Fitting a nanobody to a GOLD domain-containing protein

Let's begin with a tryptophan. It sits on a helix of our target, a GOLD domain-containing protein from Cytophagales, and offers a broad ring in a site otherwise rich in acidic side chains and tyrosines. Every structure and binding effect here is a model prediction, and experiments might show something different.

Here is the target sequence: MTQAFNVSTEGVLVLCTQAGLKGYYQDKTFDYDYPEGILPLINQGIALAITTESGDVVCLKVTFDTPSDVSSFQDLGTYQIQVQAENTLLFLDHATFTQICDWHKGDISKYEFDETYNPKVTLEDVPAGWYQVTVYGQTLDEFEEKECYIEMILIFTPINHQTNLKIKDIAAI

And here is the starting nanobody, our binder: QVQLQESGGGLVQAGGSLRLSCAASGSTLSGKRITWYRQAPGKQREWVATMYRRGGLSYASSVEGRFTLSRDNAKNTVYLQMNSLKPEDTAVYYCNLYENPKFYWGQGTQVTVSS

Predicted complex (target, then binder):
Amino acid sequence: MTQAFNVSTEGVLVLCTQAGLKGYYQDKTFDYDYPEGILPLINQGIALAITTESGDVVCLKVTFDTPSDVSSFQDLGTYQIQVQAENTLLFLDHATFTQICDWHKGDISKYEFDETYNPKVTLEDVPAGWYQVTVYGQTLDEFEEKECYIEMILIFTPINHQTNLKIKDIAAI
Amino acid sequence: QVQLQESGGGLVQAGGSLRLSCAASGSTLSGKRITWYRQAPGKQREWVATMYRRGGLSYASSVEGRFTLSRDNAKNTVYLQMNSLKPEDTAVYYCNLYENPKFYWGQGTQVTVSS
Repeated sequence: MTQAFNVSTEGVLVLCTQAGLKGYYQDKTFDYDYPEGILPLINQGIALAITTESGDVVCLKVTFDTPSDVSSFQDLGTYQIQVQAENTLLFLDHATFTQICDWHKGDISKYEFDETYNPKVTLEDVPAGWYQVTVYGQTLDEFEEKECYIEMILIFTPINHQTNLKIKDIAAI
Repeated sequence: QVQLQESGGGLVQAGGSLRLSCAASGSTLSGKRITWYRQAPGKQREWVATMYRRGGLSYASSVEGRFTLSRDNAKNTVYLQMNSLKPEDTAVYYCNLYENPKFYWGQGTQVTVSS
């Protein structure tokens, strides 16, 4: 299964789970410090994030298969995500992520997306369970046929349970 | 130090118009994500409209067709033109600047729409 997206990041690409985000912010306030504020979510399998210093538009590919060639890509780290039954996974830019967390208590259903300039980007048909997510990225010199400056591949590998991985920093590209 | 100042609020009768301004110092608004929010008494803060970094404009469904964003780069100011105002538009309106990774807020301007 492979899905492809074009996403504007506003400086940070975020992948998060709808149920995890809502559950986390039921009784917590949003911490505006970056990256410190998002690290607890990452380490609980609710989100992952990549800083996009070199460009704002990312061509994303999500796959559950080993890609044929990533030799030109930078390894942007390995994360863990918990997908709950009937859960929605979303790609968000940093500003949208922050607004949902702060003003809607993590409830994505309360945020109004814009079909043209801030569309809702969902990752569909991901079975419930824990996943290791390996992220690769590369910068592109020009907009040739893809109309993006960054290309990313996210590789989901099912795992039986979360390990005691502690992420202390956010990769940048 | 980045500062935002809203102005242009006031009392207006239903069906009337107001133009809100958000002027910035310490940073430029050009090429930045600028968002208007509003908060009525006893309610959560509500998104109103966004000007994206690439110049796109989006509006909450409750205000689309009535509210219009614009920008004057020479004055470093963003405007929210509010037409056909309704009593439910009564709120304090805040402008917000996102400058990765931080948000900056103005102090807000009161809009009151009487029936």

Numbering is sequential along each chain, with no antibody scheme applied. Our tryptophan is target W103, and binder framework residues Y37, R45 and W105 gather around it. In the binder's CDR1 loop, R33 forms salt bridges with target E10 and D93. CDR2 lies along target D114, Y117 and N118, while CDR3 covers target Y32, Y34, H94 and A95. Each round makes one or more substitutions in the top binder so far, the running best, and is judged against it.

We start with G56→N in CDR2, and predicted affinity is lower. The glycine only grazes target Y117, yet with asparagine the binder cannot be placed with confidence. Perhaps the loop needs glycine's small size or backbone freedom. We keep the starting design.

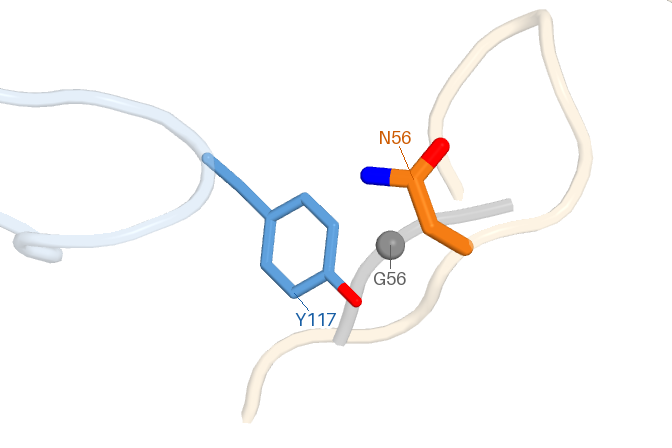
Binder G56→N beside target Y117, with the old side chain in gray, the new one in orange and target residues in blue. Each close-up shows one of several predicted models, with close polar atoms joined by dashes; some don't hold up in repeat predictions, and the text doesn't count them.

Round two tries P101→F in CDR3, and predicted affinity is higher. Proline rests against target Y34 alone, whereas phenylalanine also reaches G11, V12, T51 and H94. The larger ring probably buries surface that proline leaves open. Although binder R53 loses its salt bridge to target D56, this becomes the running best.

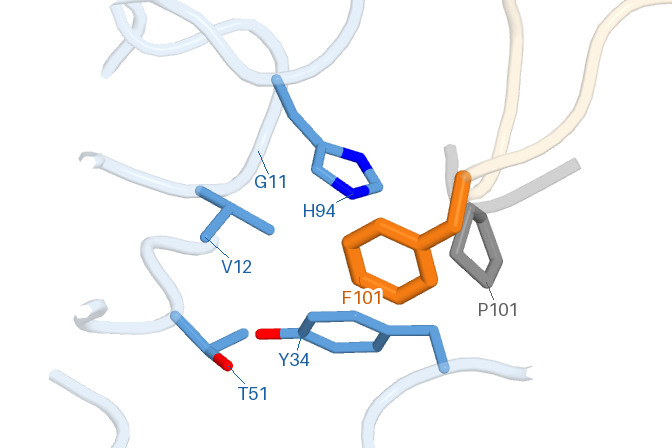
Binder P101→F with target G11, V12, Y34, T51 and H94.

Next comes Y52→S in CDR2, which is expected to reduce affinity sharply. The tyrosine lies against target loop residues Y117 and N118, and the serine variant has no reliable bound arrangement. Serine retains a hydroxyl but has neither the ring nor the reach, which may be what this loop needs. Tyrosine stays.

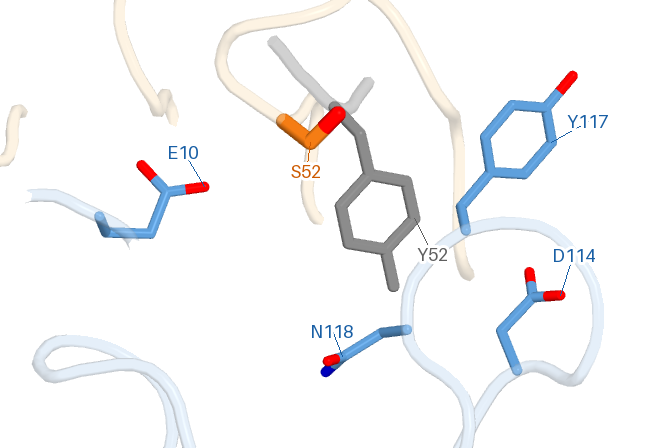
Binder Y52→S with target E10, D114, Y117 and N118.

With G55→P, also in CDR2, predicted affinity is lower. Glycine has no lasting contact with the target, and proline merely brushes target Y117, so the contacts don't explain the drop. The running best is unchanged.

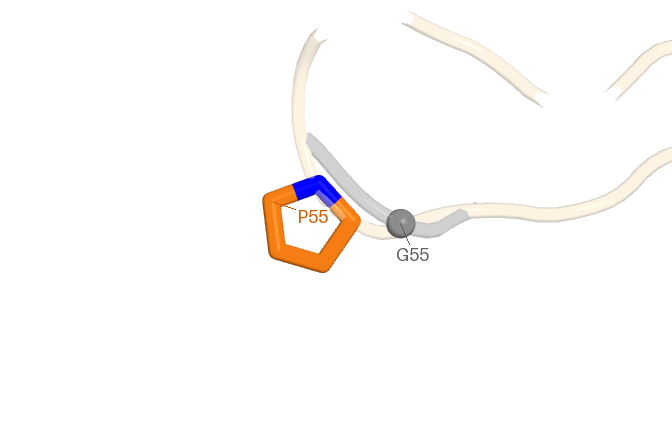
Binder G55→P, with no target residue near enough to draw.

Round five combines Y52→R, R54→K and L57→H in CDR2, and predicted affinity is far lower. Beforehand, binder Y52 sits against target Y117 and N118, while binder R54 skims target D56 and V57, and binder L57 skims target D114 and Y117. Afterward, the binder's placement is uncertain. Losing the tyrosine could be enough, given round three, but we can't separate the substitutions, and none is kept.

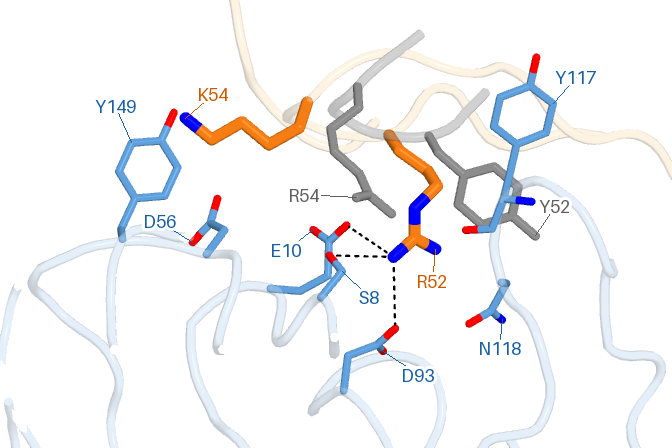
Binder Y52→R and R54→K, with target residues including E10, D56, Y117 and N118.

What about R53→M in CDR2? Predicted affinity is about the same. Like arginine, methionine leans on target E10, and it adds a backbone hydrogen bond there, while binder Y98 loses its packing against that glutamate. A positive charge at binder position 53 therefore seems dispensable in this design. With nothing gained, we stay with arginine.

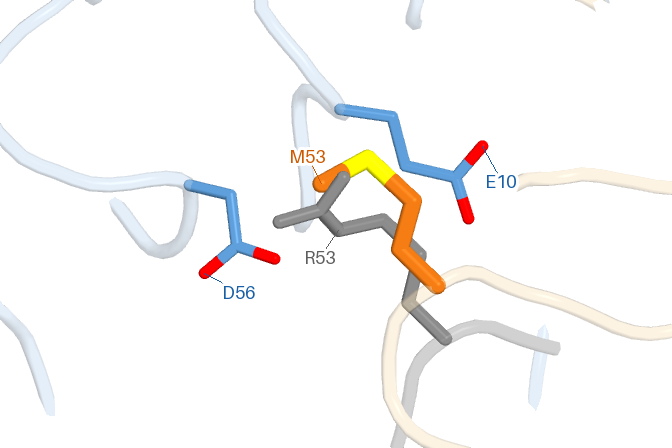
Binder R53→M near target E10 and D56.

Round seven, Y52→N, is expected to reduce affinity greatly. The tyrosine's fit against target Y117 and N118 again gives way to a complex that can't be modelled with confidence. Asparagine is larger than serine and a capable hydrogen bonder, so polar groups alone appear to be a poor replacement for the ring. We set it aside.

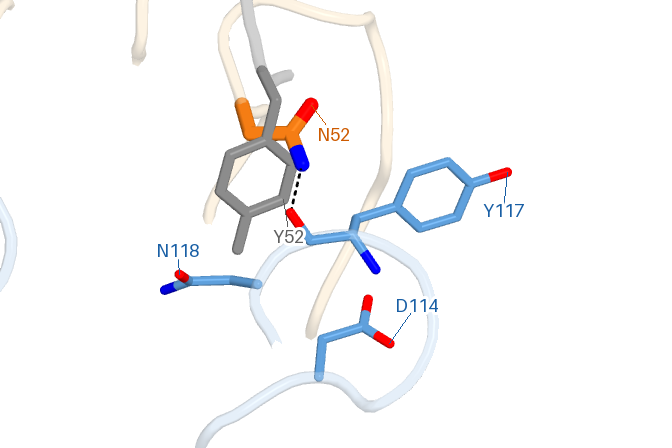
Binder Y52→N with target D114, Y117 and N118.

Now take Y52→E, G56→L and L57→I together: predicted affinity is much lower. All the original residues touch target Y117, the glycine and leucine only lightly, and the variant has no dependable placement. A glutamate may be unwelcome near target D114, but this round also disturbs the glycine from round one, so the cause remains open. We still carry only P101→F.

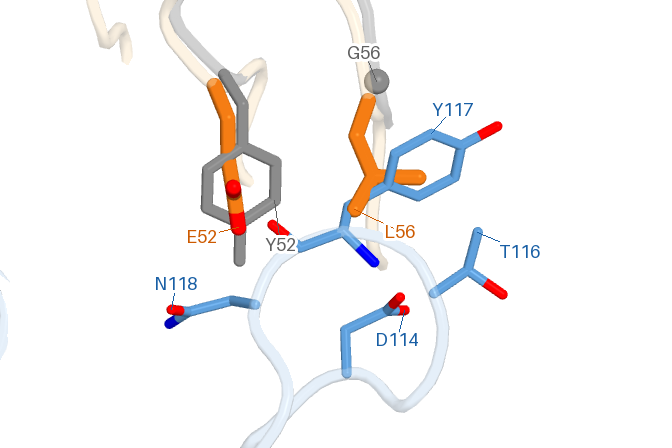
Binder Y52→E and G56→L, overlaid on the earlier design's pose, with target D114, T116, Y117 and N118.

Round nine combines G55→P and Y59→M in CDR2 with F101→W in CDR3, and predicted affinity is far higher. Tryptophan keeps phenylalanine's packing against target Y34 and T51, and trades that against G11, V12 and H94 for E53. The proline and methionine, at positions that had no stable contact, just reach target Y117 and E112, respectively.

The changes spread. Binder R45 gains a salt bridge to target D102, binder R53 a backbone hydrogen bond to target E10, and binder R54 a contact with target S8. Meanwhile, binder R33 loses hydrogen bonds to target Q99 and Y111, and binder Y37 loses its bond to that same Q99. It is tempting to credit the bigger ring, but no variant isolates it. Notice, too, that G55→P was unfavorable alone, so it may be either helped or outweighed by its companions. All three substitutions enter the running best.

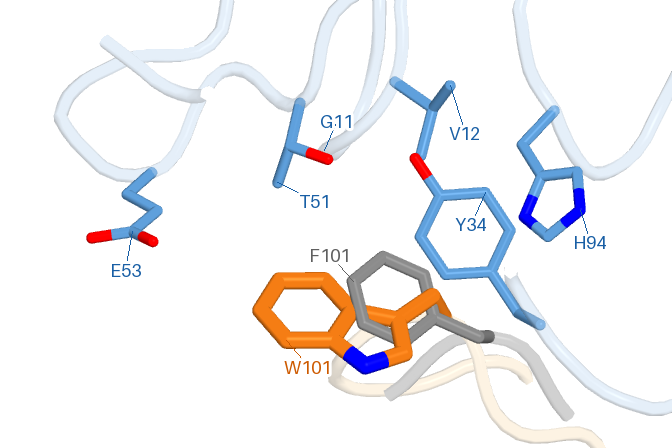
Binder F101→W with target G11, V12, Y34, T51, E53 and H94.

Round ten combines L57→F and S58→P in CDR2 with F103→E in CDR3, and predicted affinity is far lower. Binder L57 makes only glancing contact, but binder S58 hydrogen-bonds to target D114, and binder F103 nestles against target Y32, A95 and T98. The variant yields no trustworthy complex. Proline removes a hydrogen-bond donor, and glutamate puts charge where a nonpolar ring sat, so either could be responsible. None goes forward.

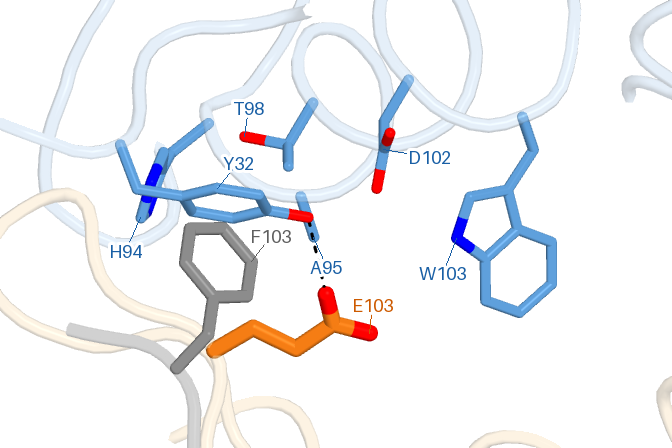
Binder F103→E with target Y32, H94, A95, T98, D102 and W103.

The CDR2 substitution R54→D is expected to reduce affinity steeply. By now this arginine touches target S8, forms a salt bridge with target E10 and hydrogen-bonds to the backbone of target Y117. Aspartate holds no steady contact, plausibly because it is short and repelled by the glutamate. Binder Y98 gains a hydrogen bond to the backbone of target E10, but binder R53 and S58 lose theirs to target E10 and D114. We keep arginine.

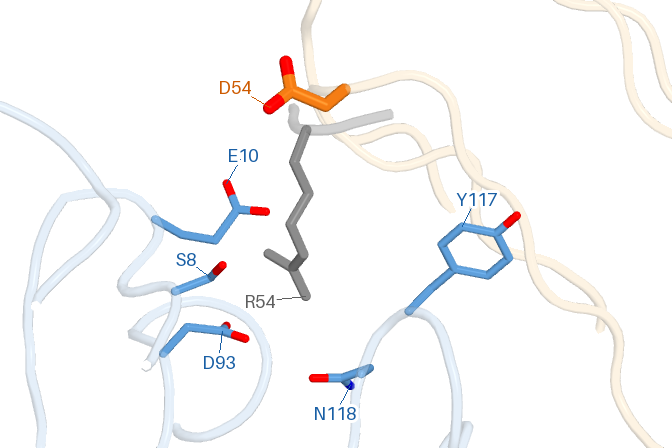
Binder R54→D with target S8, E10, D93, Y117 and N118.

In round twelve, N96→W in CDR3 is expected to enhance affinity. Asparagine has no persistent partner on the target, while tryptophan reaches target T98, Q99 and W103, the ring we began with. It probably fills unused space beside the helix. Binder W105 gives up its own contact with target W103, while binder F103 picks up target H94 and binder R54 adds a backbone hydrogen bond to target E10. This is our new running best.

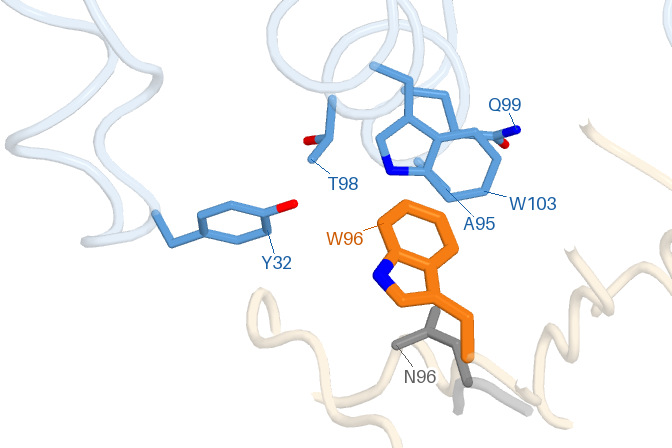
Binder N96→W with target Y32, A95, T98, Q99 and W103.

With R54→H, predicted affinity is essentially unchanged. Arginine here has salt bridges to target E10 and D93 and a hydrogen bond to target N118. Histidine gives these up, but hydrogen-bonds to target S8 and E10 and preserves the backbone bonds involving target E10 and Y117. Set beside the aspartate result, this suggests that hydrogen bonding without a negative charge is sufficient. Arginine remains in place.

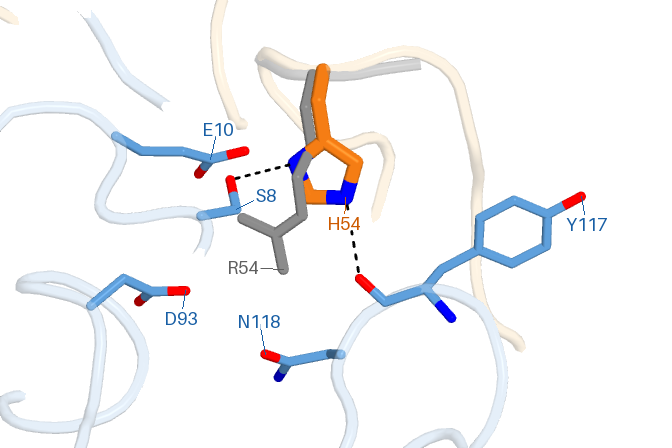
Binder R54→H with target S8, E10, D93, Y117 and N118.

Round fourteen joins R33→M in CDR1 to R53→H and S58→L in CDR2, and predicted affinity is much lower. Binder R33 pairs with target E10 and D93 and hydrogen-bonds to target T96, whereas methionine scarcely reaches the surface. Histidine hydrogen-bonds to target E10 but lacks the salt bridge to target D56 that binder R53 has regained. Leucine touches target D114 without serine's hydrogen bond, and binder Y52 and R54 lose contacts too. Stripping polar partners from an acidic patch is the likely cost, though we can't apportion it. The running best stands.

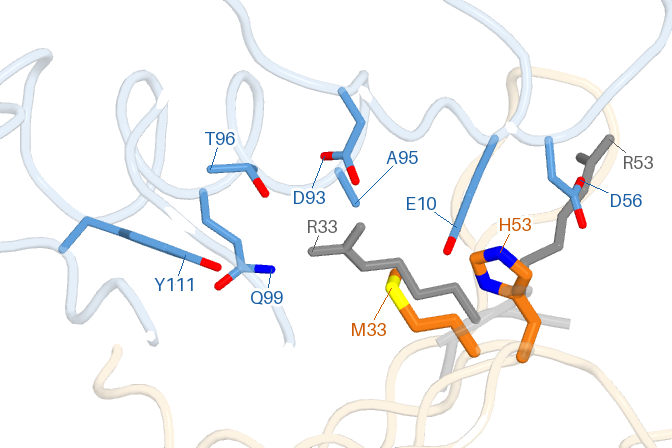
Binder R33→M and R53→H, with target residues including E10, D56, D93, A95 and T96.

The substitution R53→K leaves predicted affinity about level. Lysine reproduces arginine's backbone hydrogen bond to target E10, its packing against target E10 and D56, and its salt bridge to the latter. Since methionine was also tolerated earlier, a long, flexible side chain may be all this position needs. We retain arginine.

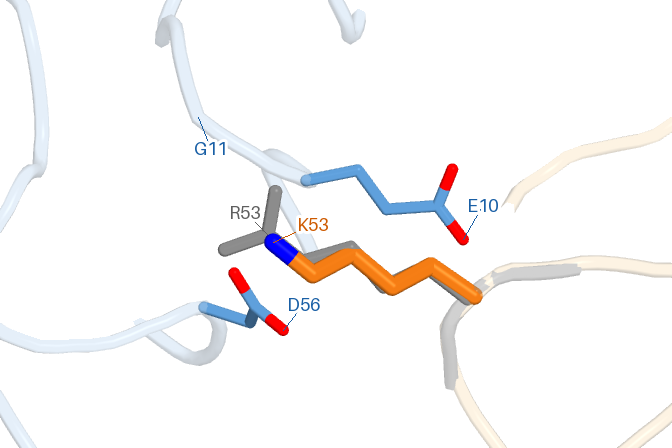
Binder R53→K with target E10, G11 and D56.

And S58→R in CDR2? It is expected to reduce affinity greatly. Serine's hydrogen bond to target D114 becomes a salt bridge, and binder T35 gains contact with target W103. However, binder R53 loses its backbone bond to target E10 and its packing against target D56, and binder R54 leaves target S8. The long side chain may shift the loop, costing more than the new charge pair returns. Serine stays.

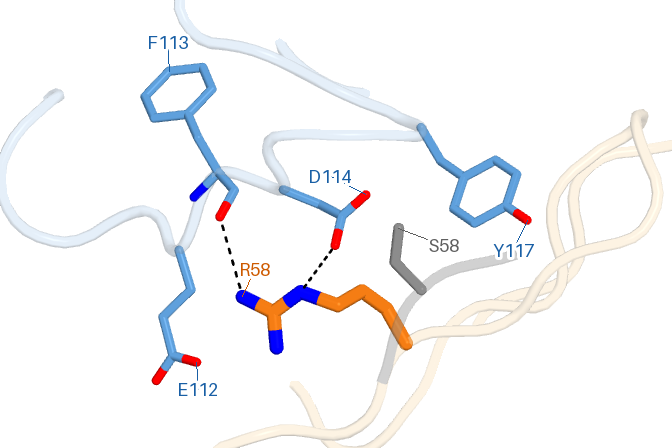
Binder S58→R with target E112, F113, D114 and Y117.

So the overall best is the design from round twelve, carrying G55→P, Y59→M, N96→W and P101→W relative to the start. Its predicted affinity is far higher than the starting nanobody's, and its interface is modelled with confidence.

Here is its sequence: QVQLQESGGGLVQAGGSLRLSCAASGSTLSGKRITWYRQAPGKQREWVATMYRRPGLSMASSVEGRFTLSRDNAKNTVYLQMNSLKPEDTAVYYCWLYENWKFYWGQGTQVTVSS

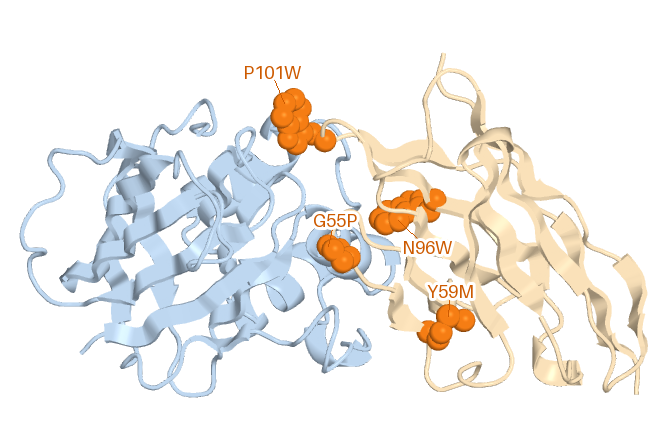
The whole final complex, with the target in pale blue, the binder in pale orange and side chains that differ from the start as orange spheres.

What, then, does this target want from a binder? The predictions favor large aromatic side chains in CDR3: tryptophan at binder position 96 against target T98, Q99 and W103, and phenylalanine or tryptophan at 101 against target Y34 and T51. Binder Y98 and F103 extend that aromatic surface, though neither is tested alone. In CDR2, they favor tyrosine at 52 against target Y117 and N118, glycine at 56, and a small hydrogen-bonding serine at 58 facing target D114.

Around target E10 and D93, the predictions favor hydrogen-bond donors: arginine or histidine at binder position 54, and probably arginine at 33, while 53 is more forgiving. They argue against an acid at 54, against exchanging the ring at 52 for a small polar group, and against bulk at 58, even when it brings a salt bridge.